The target is an NAD(P)-dependent oxidoreductase of the short-chain dehydrogenase/reductase family, from Paenibacillus.

Target sequence: MNTIIVTGASRGIGKAMAERLAADDANHVVCISRTANQLQQPARGGRLDHIAFDLSRTDALDALMDEVFALTDLSCTWRLIWVNNAAVLAPLGPIEECEAGEIAQHVEVNLLAPMLLTSLFIKRTRSLEVDKRLLNISSASAKHLLPGMSCYSASKVALDVFTRCVALEQEKETYPVKVASVWPGMIDTDMQKEARTANFPSSGMFVAAQSGGYLTTPEYTAERLVELLFSESFGSEAVVEKL

The starting design, a 94-residue minibinder: MTPQFRRQNADARAMKRTLQNLIAEADLNSDIDAMFALQAYIATQNYLAEVLKEAVSEEEREEARRLMQEVEEIYGPYNEAYQAQKRLREARQQ

Backbone model:
């Protein structure tokens, strides 16, 4: 079977990916999010499991990996996929107006957690001789710098650089973890709504995106992401800037 | 000019600078880069349209219109270049 772990699966593109993946009876999907998602089990789909976890709890990520692998049957797995999708947008605003605790939590969720999960995933699966893939959901905000989004842009560019370095390290492995990061585009999600309704210098950009009809649906983006994940060429580009 | 207008004018100039920076970093072959530039352009002109509606003097209205024209002069040439390059890419795909 394909075994797929998705963080941030309770809403947005993470939820849409989990739903699309779980519709295939060849797939076992493990969703990780702070709250139980309301994903409907398809009548003839694959297995879907959920772990409630707050990714800002980076001191507990080793225990999270124990829980993930206790739910999975690696003896029946021919492809193992990890998707780091969980992210927060906050804090938004000039950096001196951002609360220190929110800045810290942002870095923990958006950067430290995916780095640690990547490290643990590679370490725990080193002896596993199957097709292994890891996708980091990044953003064009890594390149396009907007006033009021300094934490988000910083975490996403760092995630892209981190992914590129890990890809180089994996080149020597017989059974590598193929890694990539991706810029998924402007998607009609709660995060996009947060950006266009927040009181910060660049909110008008996100209003223009919504009112101009430039947002794609989470379902369409999830379709493209699943195609990327299962592509024979996955990992050939460390940063996928166009989905 | 009123203190409200001075604040609005400073905000609009900051939005104009963001547009300039996005254009300076844009790859003409990138549709994503173009989308960011377009959205910054729309946001800036929408904001200036509100400033124009709220203006209480002809002096304030003239300054708002001047800024709107400056934004057009920044975005127009970029968009023309992007559209020309996009047509070339599409022609090569045939």
């Amino acid at each position: 079977m394909n075994t797929i772990i998705v963080t941030g699966a309770s809403r947005g593109i993470g939820k849409a990916m989990a739903e699309r993946l779980a519709a295939d009876d060849a797939n076992h999907v493990v969703c990780i999010s702070r709250t139980a998602n309301q994903l409907q089990q398809p009548a003839r789909g694959g297995r879907l499991d959920h772990i409630a976890f707050d990714l800002s709890r980076t001191d507990a990520l080793d225990a999270l990996m124990d829980e993930v692998f206790a739910l999975t049957d690696l003896s029946c797995t021919w492809r193992l996929i990890w998707v780091n999708n969980a992210a927060v947008l906050a804090p938004l605003g000039p950096i001196e107006e951002c609360e220190a605790g929110e800045i810290a939590q942002h870095v923990e969720v958006n950067l430290l957690a995916p780095m640690l999960l990547t490290s643990l995933f590679i370490k725990r699966t080193r002896s596993l001789e199957v097709d292994k893939r890891l996708l980091n959901i990044s953003s064009a905000s890594a390149k396009h710098l907007l006033p009021g989004m300094s934490c988000y842009s910083a975490s996403k560019v760092a995630l892209d650089v981190f992914t590129r370095c890990v890809a180089l390290e994996q080149e020597k492995e017989t059974y590598p973890v193929k890694v990539a990061s991706v810029w998924p585009g402007m998607i009609d999600t709660d995060m996009q709504k947060e950006a266009r309704t927040a009181n910060f210098p660049s909110s008008g950009m996100f209003v223009a995106a919504q009112s101009g009809g430039y947002l794609t649906t989470p379902e369409y983006t999830a379709e493209r992401l699943v195609e990327l994940l299962f592509s024979e060429s996955f990992g050939s580009e460390a940063v996928v800037e166009k989905l | 000019m009123t203190p409200q207008f001075r604040r609005q004018n400073a905000d609009a100039r900051a939005m104009k600078r963001t547009l300039q920076n996005l254009i300076a970093e844009a790859d003409l072959n990138s549709d994503i880069d173009a989308m960011f530039a377009l959205q910054a352009y729309i946001a800036t002109q929408n904001y200036l349209a509100e400033v124009l509606k709220e203006a209480v003097s002809e002096e304030e209205r003239e300054e708002a219109r001047r800024l709107m024209q400056e934004v057009e002069e920044i975005y127009g040439p970029y968009n023309e270049a992007y559209q020309a390059q996009k047509r070339l890419r599409e022609a090569r795909q045939q």

The site on the target combines nonpolar side chains (A140, L146, P147, M186, M205, A208, A209) with G204, H144, Y214 and two lysines, K143 and K242. All structures and binding outcomes here are computed, not measured. Each design mutates the baseline, meaning the best binder so far.

## Design 1: positions 33 and 40

The model suggests that D to A at position 33, with A to K at position 40, leaves affinity far lower. In the starting binder's second helix, D33 makes a salt bridge to target K143 and a hydrogen bond to H144, while A40 rests against target M205. Alanine cannot make those polar interactions, but the mutant has no reliable pose, and either mutation could be responsible. Neither is kept.

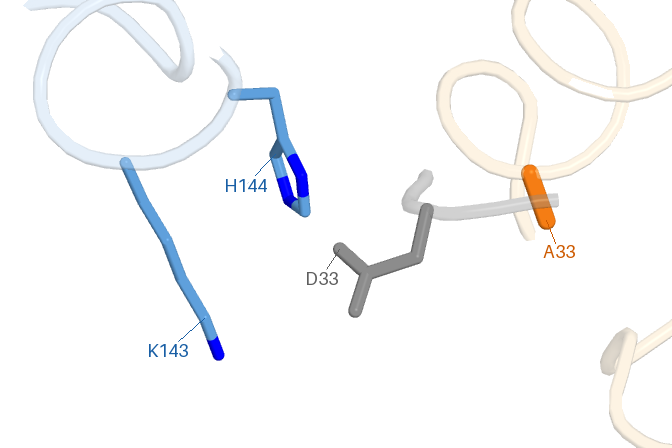
D to A at position 33, with the old side chain gray, the new one orange, and target K143 and H144 blue. In every panel, a dashed line is a polar contact in that particular model; the text follows the consensus of the predictions, so the two can differ.

## Design 2: positions 31 and 36

With D to I at position 31 and F to D at position 36, the binder is predicted to bind more loosely. D31 only grazes target K242, whereas F36 lies against target A140, H144 and M186. A charge on that largely nonpolar patch is plausibly costly, though the model cannot place this double mutant with confidence. The baseline stays.

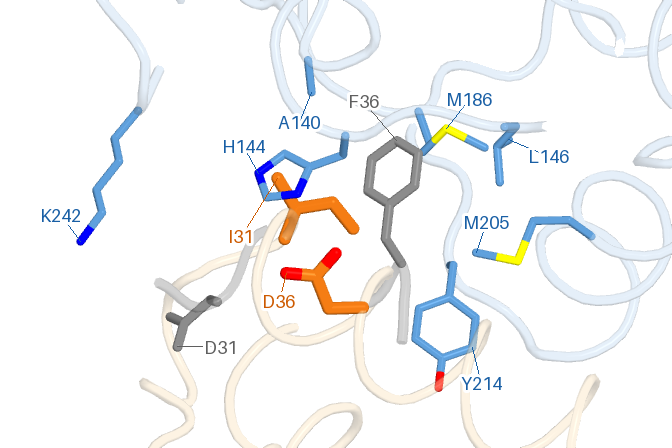
F to D at position 36 and D to I at position 31, near target A140, H144, M186 and K242.

## Design 3: positions 14 and 36

Carrying A to L at position 14 and F to W at position 36, the modelled complex appears far more stable. In the first helix, L14 reaches target P147, where alanine had no lasting contact. W36 keeps phenylalanine's partners and adds target L146 and M205, and binder I32 now meets target K242. Both larger side chains probably bury more nonpolar surface, and the pair becomes the baseline.

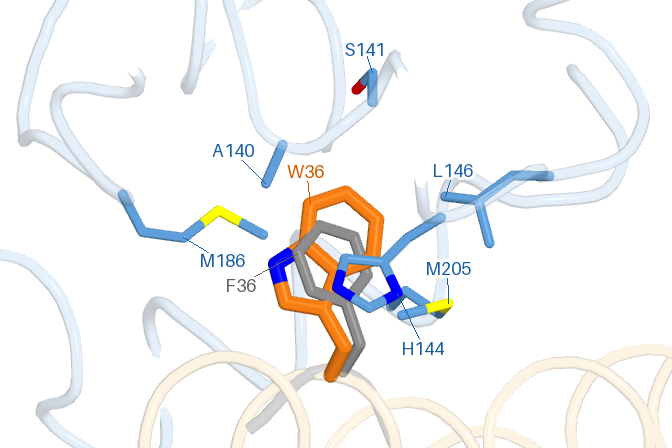
F to W at position 36, among target A140, H144, L146, M186 and M205.

## Design 4: position 35

M to K at position 35 leaves predicted affinity about where it was. Lysine gives up methionine's contacts with target M186 and Y214, but binder Q39 picks up both, which may compensate. The baseline keeps M35.

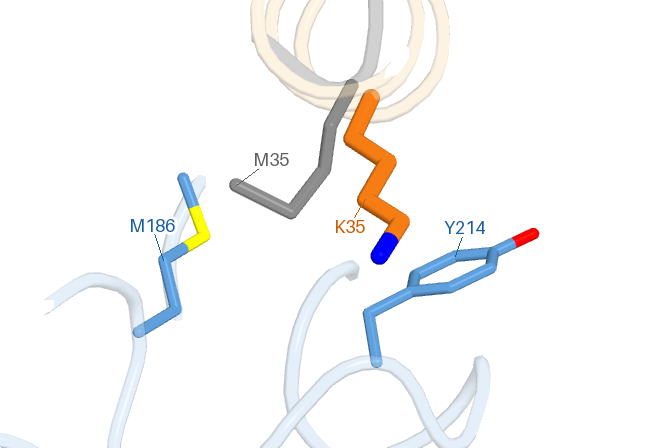
M to K at position 35, beside target M186 and Y214.

## Design 5: position 25

With E to Q at position 25, the design is expected to bind much like the baseline. Either side chain merely brushes target K143, so this first-helix charge seems to matter little. E25 stays.

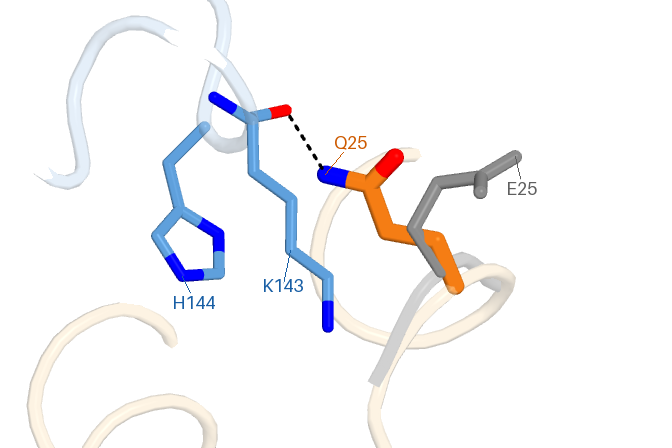
E to Q at position 25, near target K143 and H144.

## Design 6: position 36

Carrying W to L at position 36, the computed complex looks less stable. Leucine holds on to target H144 but loses A140, L146, M186 and M205, suggesting that it takes a broad aromatic ring to span this patch. W36 stays.

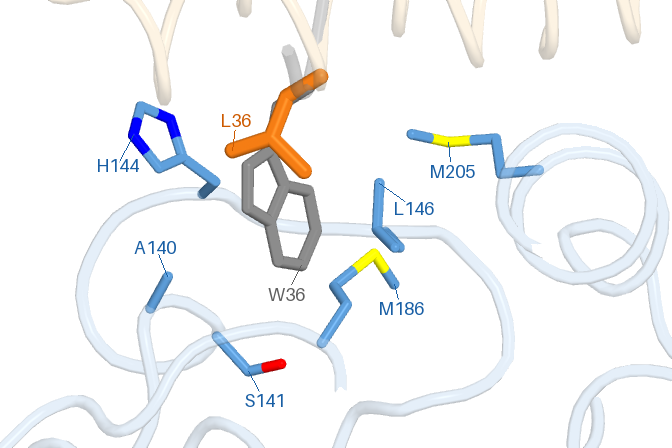
W to L at position 36, among target A140, H144, L146, M186 and M205.

## Design 7: positions 22 and 39

The model suggests that L to A at position 22, with Q to M at position 39, leaves affinity roughly unchanged. Position 22 loses target H144, and binder T18 loses target P147. Meanwhile, M39 adds target M186 to glutamine's partners, M205 and A209. The losses and the gain may cancel, and neither mutation is kept.

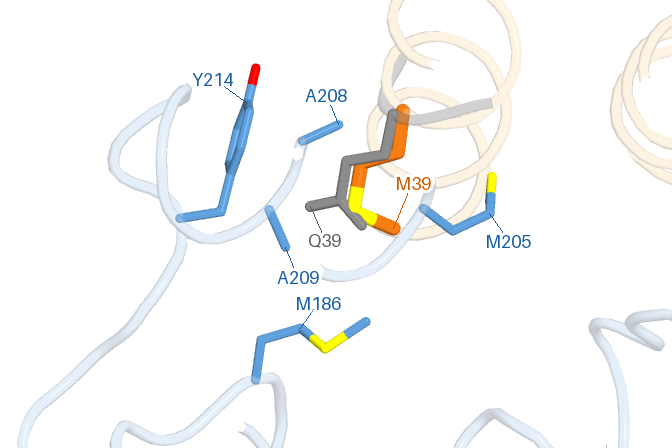
Q to M at position 39, facing target M186, M205 and A209.

## Design 8: positions 14 and 42

With L to I at position 14 and I to K at position 42, predicted binding is looser. I14 still touches target P147, but K42 only skims target A208, which I42 sat against. Lysine may be a poor partner for that methyl group, although the altered branching at position 14 could also contribute. Both are dropped.

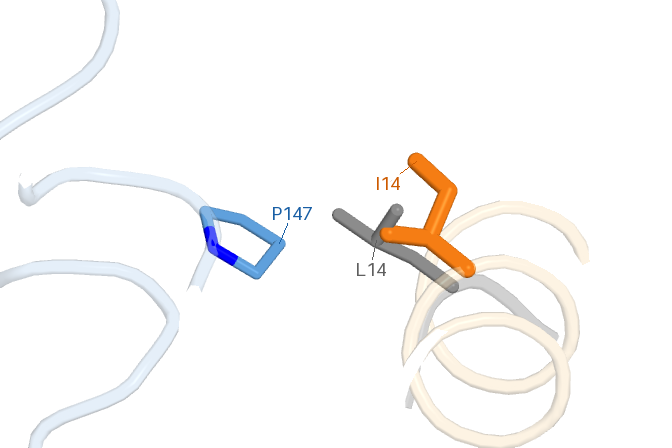
L to I at position 14, beside target P147.

## Design 9: positions 14 and 43

Carrying L to Q at position 14 and A to Q at position 43, the modelled complex appears far less stable. No dependable pose emerges. In the baseline, L14 covers target P147 and A43 sits against target G204, so glutamine may be too polar for the first spot and too large for the second. The baseline stands.

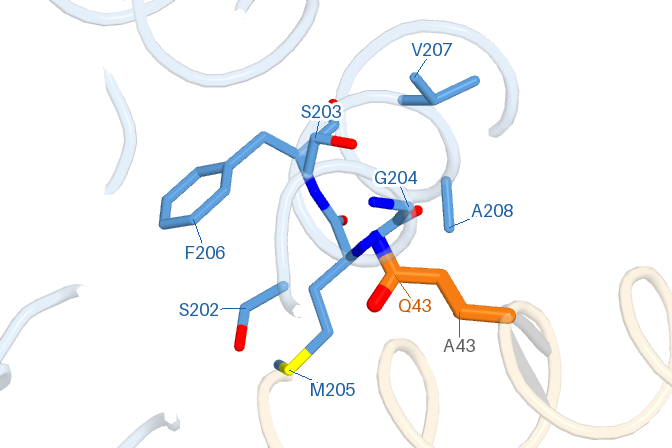
A to Q at position 43, overlaid on the baseline's pose near target G204 and its neighbours.

## Design 10: positions 33 and 35

D to P at position 33, with M to L at position 35, leaves computed affinity lower. Proline still touches target H144 but loses the hydrogen bond to it and the salt bridge to K143. L35 keeps target Y214 and loses M186. Since position 35 tolerates lysine, the proline is the likelier cause. Neither is kept.

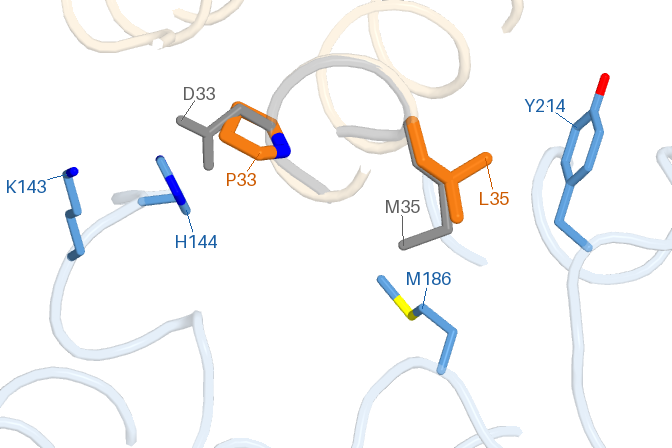
D to P at position 33 and M to L at position 35, with target K143, H144, M186 and Y214.

## Design 11: positions 25 and 35

With E to Q at position 25 and M to W at position 35, the binder is predicted to hold on more loosely. W35 adds target A209 to methionine's contacts, but binder W36, L38 and Q39 lose target M186, Y214 and A209 respectively, though Q39 gains Y214. Q25 alone is neutral, so the bulky tryptophan probably crowds its neighbours. The baseline is unchanged.

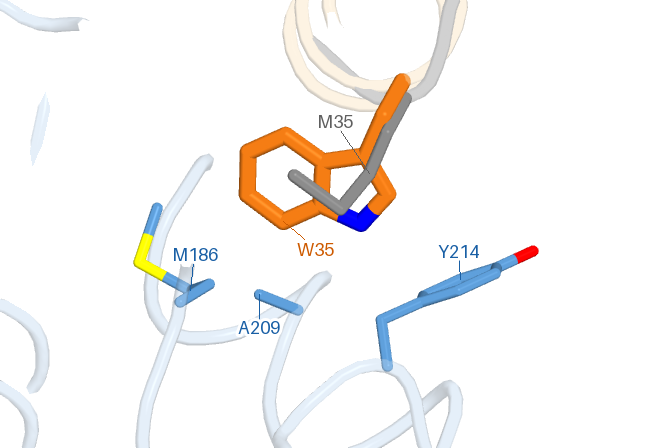
M to W at position 35, against target M186, A209 and Y214.

## Design 12: position 39

Carrying Q to I at position 39, the modelled complex appears more stable. Isoleucine keeps target M205 and A209 and adds M186, A208 and Y214. Replacing an amide with hydrocarbon in this greasy patch apparently outweighs two lost contacts, binder W36 with target M205 and binder A43 with target G204. This is the new baseline.

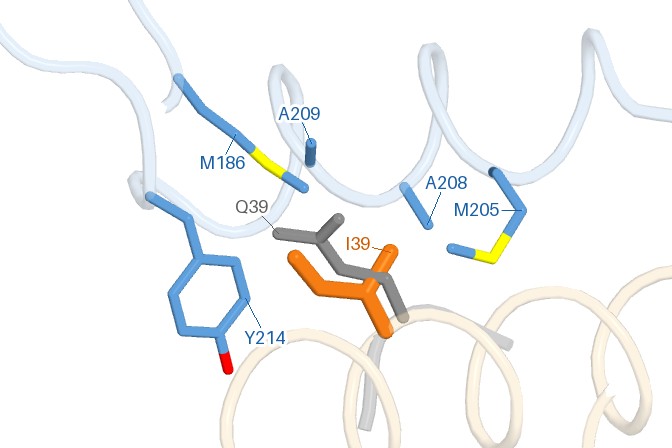
Q to I at position 39, among target M186, M205, A208, A209 and Y214.

## Design 13: positions 32 and 40

The model suggests that I to V at position 32, with A to K at position 40, leaves affinity about the same. The two positions still touch target K242 and M205 respectively. Binder D31 gains a salt bridge to target K242, and W36 reaches target S141 and M205, without evident benefit. Neither mutation is kept, but tolerance of K40 here points to the loss of D33 as the problem in design 1.

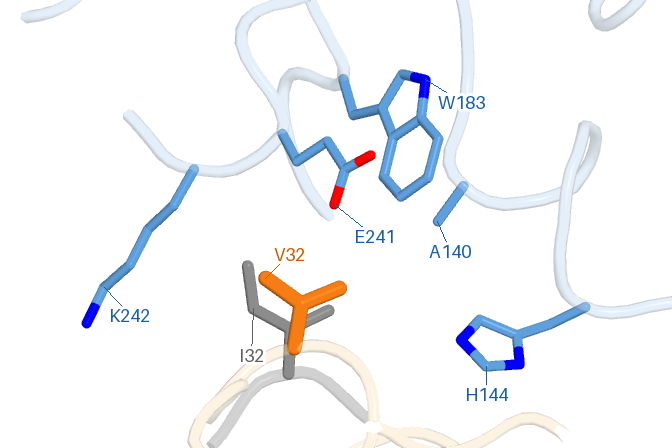
I to V at position 32, near target E241 and K242.

## Design 14: positions 36 and 88

With W to Y at position 36 and L to E at position 88, predicted binding is much like the baseline's. Tyrosine retains target A140, H144 and M186, while target L146 passes to binder L22, and binder A43 gains target G204 and M205. Position 88, in the third helix, makes no lasting target contact either way. Another aromatic ring seems acceptable, but the baseline stays.

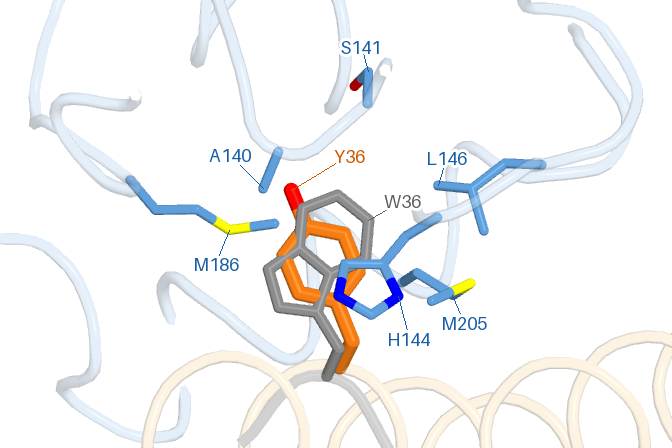
W to Y at position 36, among target A140, H144, L146 and M186.

## Design 15: positions 39 and 42

Carrying I to L at position 39 and I to V at position 42, the computed complex appears more stable. L39 keeps all of isoleucine's target partners except M205. V42 settles onto target A208, which I42 only grazes in the baseline, and binder A43 gains target G204 and M205. The pair may seat the helix more snugly, though their effects cannot be separated. Both are kept.

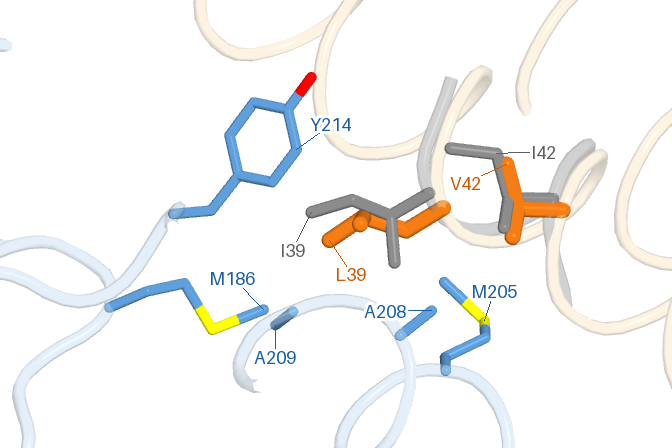
I to L at position 39 and I to V at position 42, facing target M186, M205, A208, A209 and Y214.

## What the predictions favor

Design 15 is the best overall, with predicted binding far stronger than the start's. It differs from the start by L14, W36, L39 and V42.

Final sequence: MTPQFRRQNADARLMKRTLQNLIAEADLNSDIDAMWALLAYVATQNYLAEVLKEAVSEEEREEARRLMQEVEEIYGPYNEAYQAQKRLREARQQ

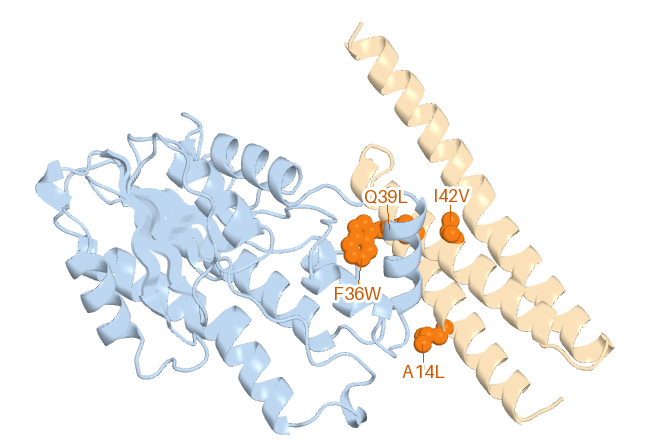
The final complex, with the target pale blue, the binder pale orange and the mutated side chains as orange spheres.

The binder's second helix carries most of the interface. The predictions favor a large aromatic at position 36, tryptophan or tyrosine, against target A140, H144 and M186, and leucine or isoleucine at 39 against target M186, A208, A209 and Y214. They also appear to favor aspartate at 33 for target K143 and H144.

Evidence from paired mutations supports leucine at 14 over target P147, valine at 42 alongside L39, and a small residue at 43 facing target G204. Avoid leucine at 36 and, less certainly, aspartate at 36, tryptophan at 35, lysine at 42 and glutamine at 14 or 43.